Substitutions in a nanobody against aminopyrimidine aminohydrolase

The starting design is a nanobody that sits on a largely helical surface of its target, an aminopyrimidine aminohydrolase from Aurantimonadaceae.

Target: MTANASSAFSDRLVSENQTVWDAMQTHRFVEELASGTMPEQAFHRYLVYEGAFVATAVRIFSLALAKAPTIEDQRWLHGVVGALLTEQLAYFERAYRDLGVDPAAFDRTAPGFTAFDRGMLTIAETGGFSDIVTAMFCAEWMYLNWCRAALARMEGQGFPREWVALHVAPGFEAQAVWLKSRIDALAGEMDQSERQRLTVLFGKVVELEIAFHTAAFG

Starting design: EVQLVESGGGLVEAGGSLRLSCVASGLDLDDGAMAWFRQVPGQEREFVSHIDFFIGKIYYADSVKGRFTISRDNAKNAMYLQMNELKPDDTAVYYCAARRRPSAKFYRPSAYDFWGQGTQVTVSS

Structure prediction before any mutation:
Amino acid sequence: MTANASSAFSDRLVSENQTVWDAMQTHRFVEELASGTMPEQAFHRYLVYEGAFVATAVRIFSLALAKAPTIEDQRWLHGVVGALLTEQLAYFERAYRDLGVDPAAFDRTAPGFTAFDRGMLTIAETGGFSDIVTAMFCAEWMYLNWCRAALARMEGQGFPREWVALHVAPGFEAQAVWLKSRIDALAGEMDQSERQRLTVLFGKVVELEIAFHTAAFG
Amino acid sequence: EVQLVESGGGLVEAGGSLRLSCVASGLDLDDGAMAWFRQVPGQEREFVSHIDFFIGKIYYADSVKGRFTISRDNAKNAMYLQMNELKPDDTAVYYCAARRRPSAKFYRPSAYDFWGQGTQVTVSS
Repeated sequence: MTANASSAFSDRLVSENQTVWDAMQTHRFVEELASGTMPEQAFHRYLVYEGAFVATAVRIFSLALAKAPTIEDQRWLHGVVGALLTEQLAYFERAYRDLGVDPAAFDRTAPGFTAFDRGMLTIAETGGFSDIVTAMFCAEWMYLNWCRAALARMEGQGFPREWVALHVAPGFEAQAVWLKSRIDALAGEMDQSERQRLTVLFGKVVELEIAFHTAAFG
Repeated sequence: EVQLVESGGGLVEAGGSLRLSCVASGLDLDDGAMAWFRQVPGQEREFVSHIDFFIGKIYYADSVKGRFTISRDNAKNAMYLQMNELKPDDTAVYYCAARRRPSAKFYRPSAYDFWGQGTQVTVSS
């Protein structure tokens, strides 16, 4: 087996974290959602945690905007923050109404949720632009990949399928691809020790995602 | 209980080197942050260096960049400050500080909950 010296840094982030990446891609949450066997309360709890994270995501991408090295980055990130504040908030309000979910019925101090929520925000607060792009690339690329595979296995018209389909829609894919391309471009300006540091960080973010998805089951 | 114990201070001639140690107990270093501050009598504590164990970033005050190096030893739950090319202006009491989670305000003494007793570094001309 030879190291692929021509592979993009974004691809190496995944391959150097392959064990924990695969653990997320085959997580109980993913398998039960795709097979239609997930308990309703687990899926509802997950949606409440996702909705609660929108406020944190606004802060994360606002910090990315403030720390971005170019106006071009800032223009794109402005659009992301705008979508979070409008489309994403509205989506969860509608989802809770349509599914009969009371967000107040779920404990938002659960360790797995708070680990993810605080962990992601801390990366954005204490790190630089590259740290934020790495963390968000991990999150978005992880979702694109498992949702694409899961969607191919799902039948019907229910909300779980709708949720998965959103994460392979052109707008979501464009965001994931932007992050992927941006970290590859940033990597060209990094020395080896900085690339290695971000590789370790990427793995920690996958672990936070695993904790988040595990927390759905109570 | 979190405890921080510094060692390695002393008297050294200008241009010399010292290595400070801070051994931590009761603190999970993998998720937290540690720092070195220094204080000259009659002045506020001055930021020297910081290591964020979660994201793996290290920060230095401009006055010590290129001369001081912060590092960790996971096996001993310890942080080190290697001080090279010491100058008389580096004379101070050096304090180890820690926080359970990193903070963007890492350069401020008020950001830290745990402190060592300090170790004297004296650089003669």

Numbering is sequential along each chain, with no antibody scheme applied. Residues named below with numbers up to 104 belong to the binder, and all higher ones to the target.

The binder's CDR2 loop supplies most of the interface. F54 and I55 lie against the target's I123, D52 and Y59 hydrogen-bond to T126, and K57 forms a salt bridge with D131. The loop's backbone also hydrogen-bonds to R197 and K204. In CDR3, P102 rests on T122, A104 meets E125, and R101 sits near the like-charged R118.

The structures here are models, so every effect on binding is a prediction and not a measurement. Each mutant is built on the current lead, the best design so far, and compared with it.

1. Q: The binder's K57 pairs with D131 and lies along R197, while P102 rests on T122. True or false: K57→Q with P102→A would boost predicted affinity. A: False; it falls sharply, and the mutant has no reliable placement on the target. Glutamine cannot form a salt bridge, and alanine lacks proline's rigid ring. Either loss could be responsible.

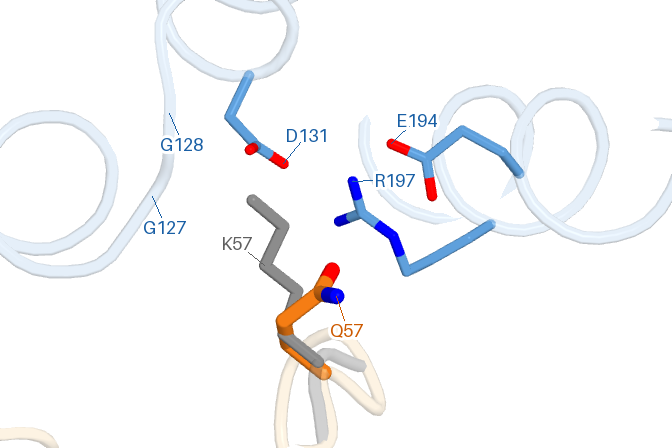
K57→Q overlaid on the earlier pose near D131, E194 and R197, with the old side chain gray, the new one orange and target residues blue. The close-ups each come from a single predicted structure, whose polar contacts are dashed; the text goes by what most predictions agree on, which may be fewer bonds.

2. Q: D30 in CDR1 grazes K204, and I55 lies against I123 and T126, its backbone bonded to R197. Is the D30→L, I55→T mutant predicted to bind more strongly? A: No, it appears to bind far more weakly, with no dependable pose. Threonine may be too small and polar to cover I123, though D30→L could share the blame.

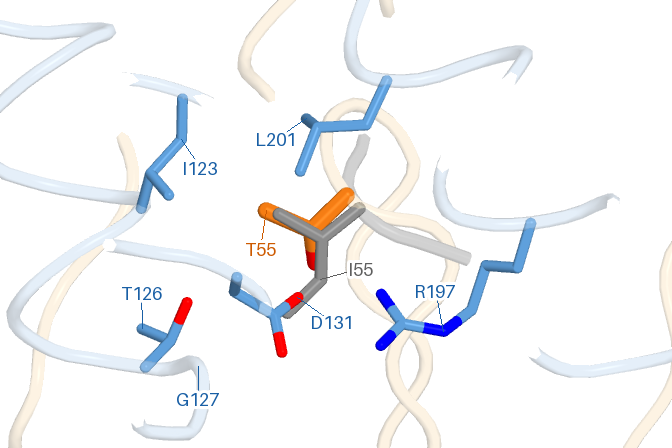
I55→T beside the target's I123, T126, R197 and L201.

3. Q: Y59 hydrogen-bonds to the backbone of T126, and R101 lies near R118. Is the Y59→F, R101→G mutant a stronger or weaker binder in the model? A: Much weaker, and its position is uncertain. Phenylalanine lacks tyrosine's hydrogen-bonding hydroxyl, while glycine may loosen CDR3 enough to outweigh any relief of charge repulsion.

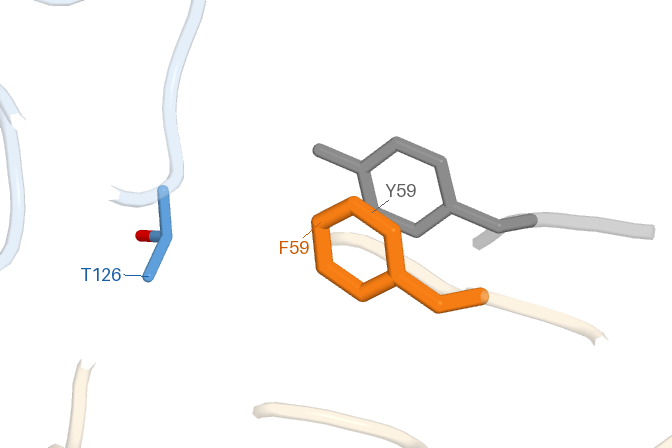
Y59→F beside the target's T126.

4. Q: The backbone of F53 bonds to K204, and Y59 bonds to T126. Does F53→I with Y59→F represent a predicted improvement? A: No, a large regression, without a trustworthy pose. The missing hydroxyl is again a suspect, but branched isoleucine could also distort the loop, and Y59→F is never tested alone.

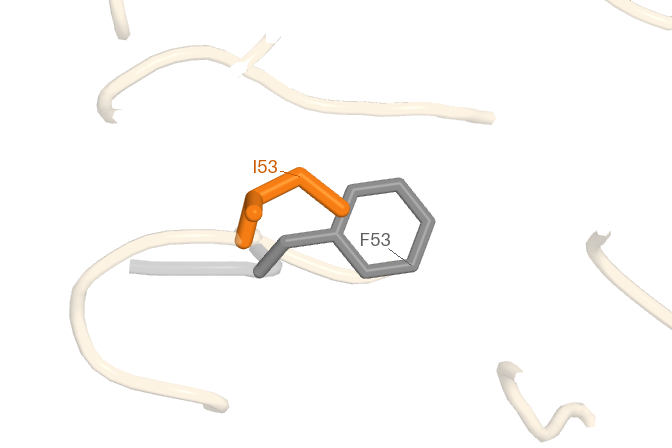
F53→I, with no target residue near enough to draw.

5. Q: I55 covers I123 and T126, and K57 pairs with D131. True or false: I55→T with K57→Y would raise computed affinity. A: False; it drops steeply, and the model cannot place the binder with confidence. The mutant gives up both nonpolar bulk and a salt bridge, and either may matter.

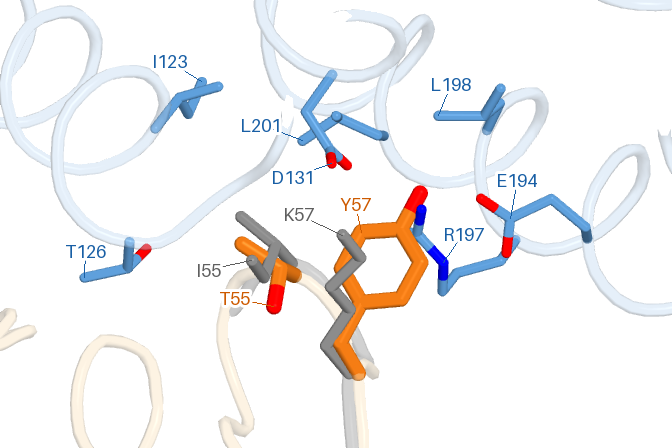
I55→T and K57→Y overlaid on the earlier pose near I123, T126, D131 and R197.

6. Q: F54 touches I123 and K204, with a backbone bond to the latter, and K57 pairs with D131. Is the F54→L, K57→R mutant predicted to bind more strongly? A: Yes, it appears to, and it becomes the current lead. R57 forms salt bridges with both D131 and E194 while still lying along R197. L54 settles against T122 and I123, losing the backbone bond, and the binder's D31 gains a salt bridge with K204. Arginine's broad charged tip plausibly spans the acidic pair better than lysine, though leucine may contribute too.

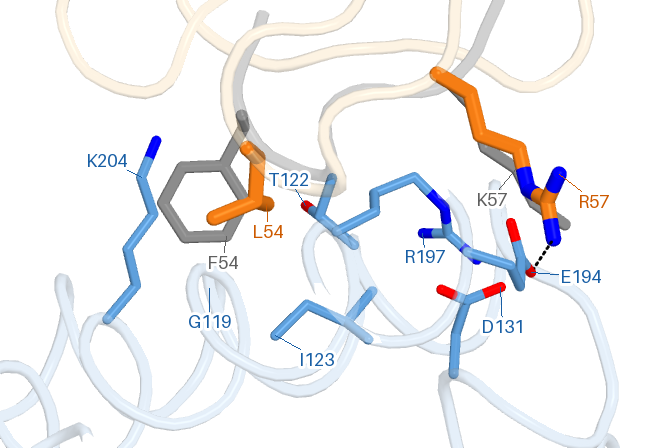
F54→L and K57→R among the target's T122, I123, D131, E194, R197 and K204.

7. Q: In the current lead, R101 rests against R118, and A104 only brushes E125 and T126. Is the R101→K, A104→T mutant expected to be stronger or weaker? A: Far weaker, with no convincing pose. Lysine keeps the existing charge and A104 has little contact to lose, so the contacts do not explain the drop.

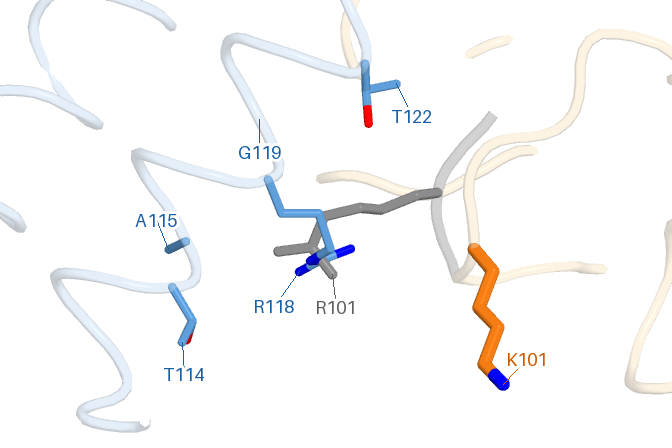
R101→K near the target's R118, G119 and T122.

8. Q: R57 links D131 and E194. Does R57→Y improve modeled binding? A: No, it is a major regression, and the pose becomes unreliable. Tyrosine is large but neutral. Since this substitution stands alone, it suggests that bulk cannot replace positive charge here.

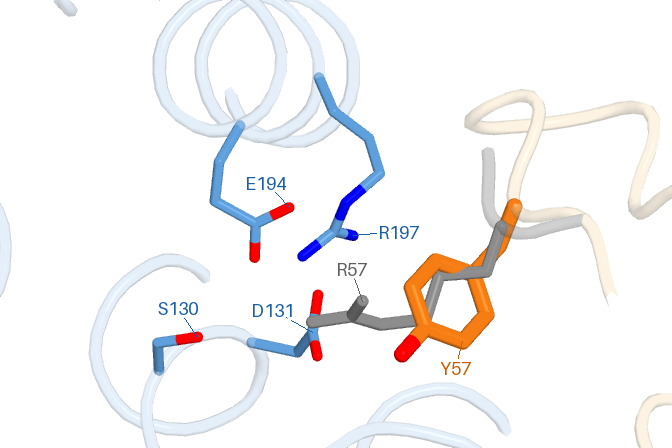
R57→Y overlaid on the earlier pose near D131, E194 and R197.

9. Q: Besides pairing with those acids, R57 lies close to the positive R197. True or false: R57→Q would boost predicted affinity. A: False; it goes down sharply, and no firm placement emerges. Glutamine avoids the repulsion and can hydrogen-bond, but the salt bridges seem to be worth much more.

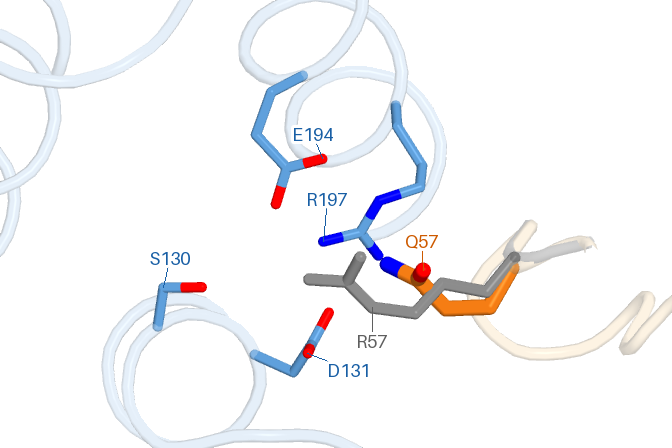
R57→Q overlaid on the earlier pose near D131, E194 and R197.

10. Q: L54 lies against T122 and I123, and A104 skims E125 and T126. Is the L54→I, A104→V mutant predicted to bind more strongly? A: No, it appears far weaker and lacks a credible pose. Both new side chains branch next to the backbone, which could spoil the fit at 54 or crowd CDR3. Both mutants that enlarge A104 fare badly, but neither isolates it.

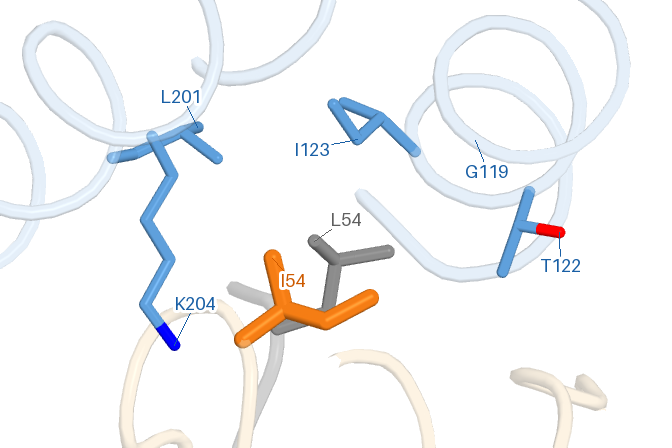
L54→I overlaid on the earlier pose near T122, I123, L201 and K204.

11. Q: Neither I58 in CDR2 nor R99 in CDR3 keeps a consistent hold on the target. Is the I58→E, R99→N mutant stronger or weaker in the model? A: Neither; it is about on par with the current lead and is not kept. The new residues also make no lasting contact, which probably explains why the changes in charge matter so little.

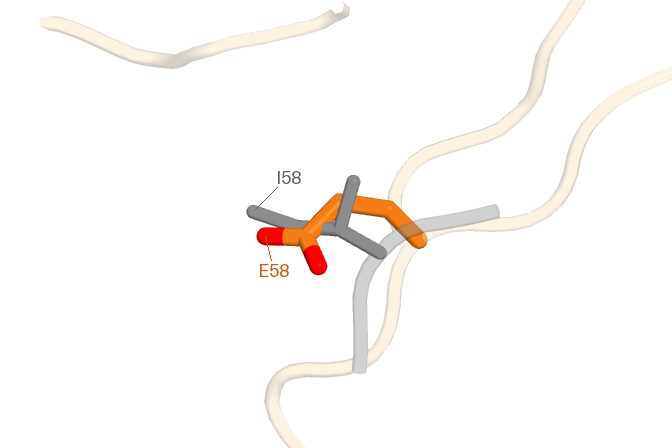
I58→E, with no target residue within drawing range.

12. Q: In the current lead, the backbone of D30 bonds to K204, and D52 only grazes T126. Does D30→S with D52→N represent a predicted improvement? A: Yes, and this mutant takes over as the current lead. N52 hydrogen-bonds to T126, S30 just brushes K204, and the backbone bond from position 54 to K204 returns. A neutral amide may suit the uncharged threonine better than a carboxylate does, but the gain belongs to the pair.

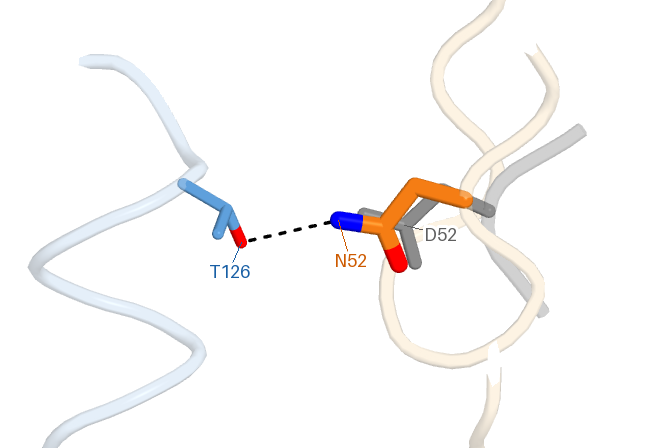
D52→N beside the target's T126.

13. Q: I55 now nestles against I123 and L201, its backbone bonded to R197. True or false: I55→V would increase computed affinity. A: False; it plunges, and the binder's placement is in doubt. Valine is just one carbon shorter and still nonpolar, so this patch probably needs isoleucine's full reach.

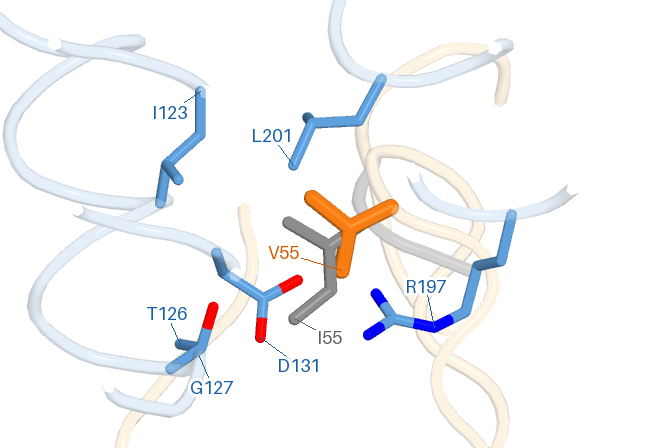
I55→V overlaid on the earlier pose near I123, T126, R197 and L201.

14. Q: L54 contacts T122 and I123, and its backbone bonds to K204. Is the L54→E mutant predicted to bind more strongly? A: No, it appears much weaker, with no settled pose. Although K204 is nearby, burying a carboxylate against I123 likely costs more than any attraction repays.

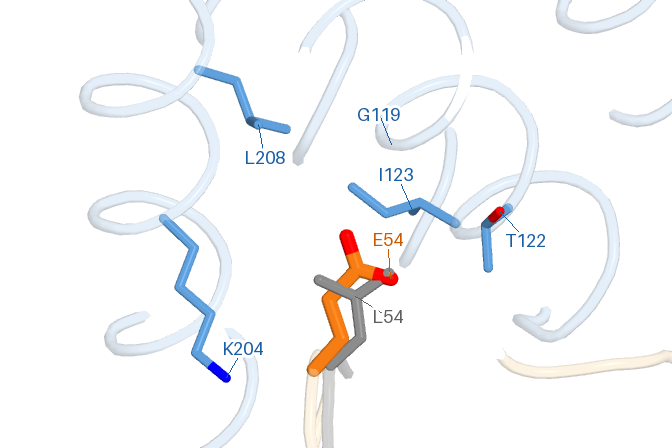
L54→E overlaid on the earlier pose near T122, I123 and K204.

15. Q: Together, L54 and I55 cover T122, I123 and L201. Is the L54→T, I55→Y mutant expected to be stronger or weaker? A: Weaker by a wide margin, and it cannot be placed reliably. Threonine offers less nonpolar surface, and tyrosine may be too bulky for the space isoleucine fills. Their effects cannot be separated.

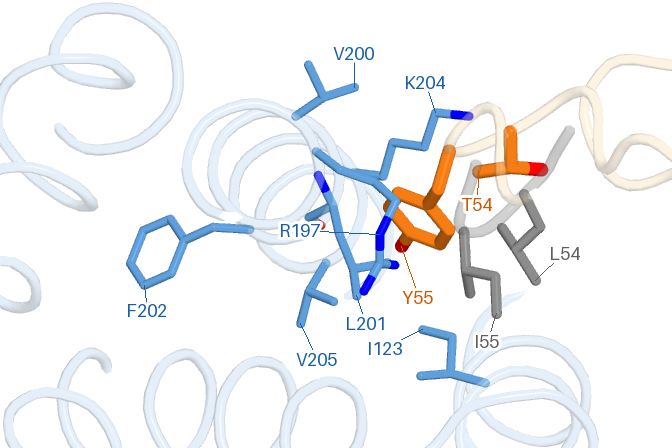
L54→T and I55→Y overlaid on the earlier pose near I123, R197, L201 and K204.

16. Q: R101 in CDR3 was last seen resting against the target's R118. Does R101→Q improve modeled binding? A: Yes, and it becomes the current lead. Q101 lies against T122 and hydrogen-bonds to it. The likely benefit is that glutamine removes a positive charge near R118 while keeping a polar arm, a combination neither glycine nor lysine offers.

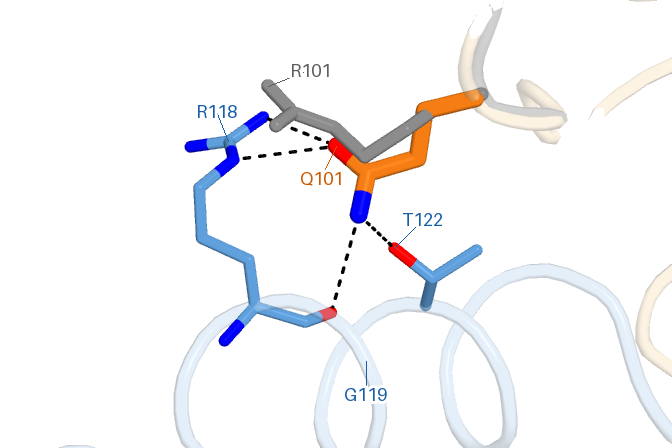
R101→Q near the target's R118, G119 and T122.

17. Q: G56 lightly touches R197, and R57 pairs with D131 and E194. True or false: G56→R with R57→T would boost predicted affinity. A: False; it falls a long way. R56 lies against V200 and T57 against R197, but the salt bridges to D131 and E194 disappear, as do the backbone bonds from F53 and L54 to K204. Arginine apparently cannot do the same job from the neighboring position, and replacing glycine may also reshape the loop.

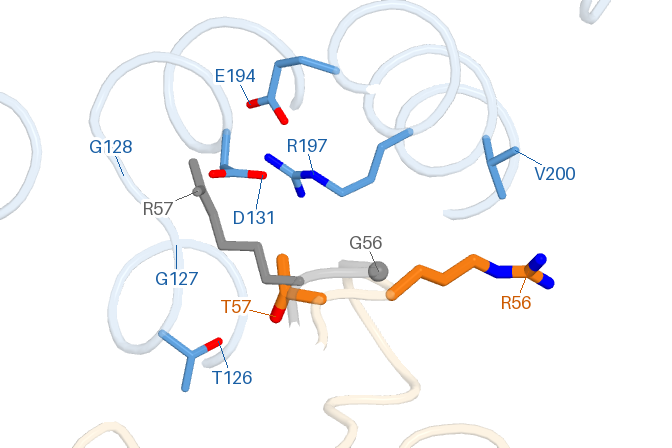
G56→R and R57→T near the target's D131, E194, R197 and V200.

The best design overall is mutant 16, which carries D30→S, D52→N, F54→L, K57→R and R101→Q. It is predicted to bind far better than the starting design, although its modeled interface is only moderately certain.

Final design: EVQLVESGGGLVEAGGSLRLSCVASGLDLSDGAMAWFRQVPGQEREFVSHINFLIGRIYYADSVKGRFTISRDNAKNAMYLQMNELKPDDTAVYYCAARRQPSAKFYRPSAYDFWGQGTQVTVSS

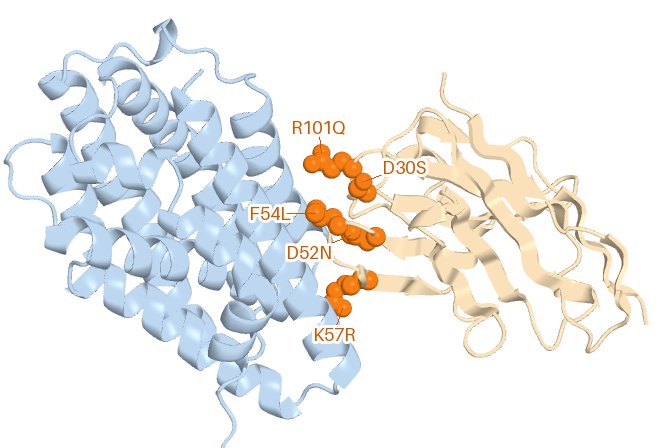
The final complex, with the target pale blue, the binder pale orange and the side chains that differ from the start as orange spheres.

For this target, the predictions favor a binder anchored by CDR2. Position 57 needs a positive side chain, with arginine reaching both D131 and E194. Leucine at 54 and isoleucine at 55 cover the patch formed by T122, I123 and L201, while the backbone of positions 53 to 55 bonds to K204 and R197. Around this core, the predictions favor neutral amides facing the target's threonines, N52 at T126 and Q101 at T122. The best design also keeps P102 against T122 and the acidic D31 paired with K204.

The models argue against a neutral residue at 57, a shorter side chain at 55, an acid at 54, and a positive charge at 101 beside R118. Changes to F53, G56, Y59, P102 and A104 also warrant caution, though they fare badly only in pairs and are never tested alone.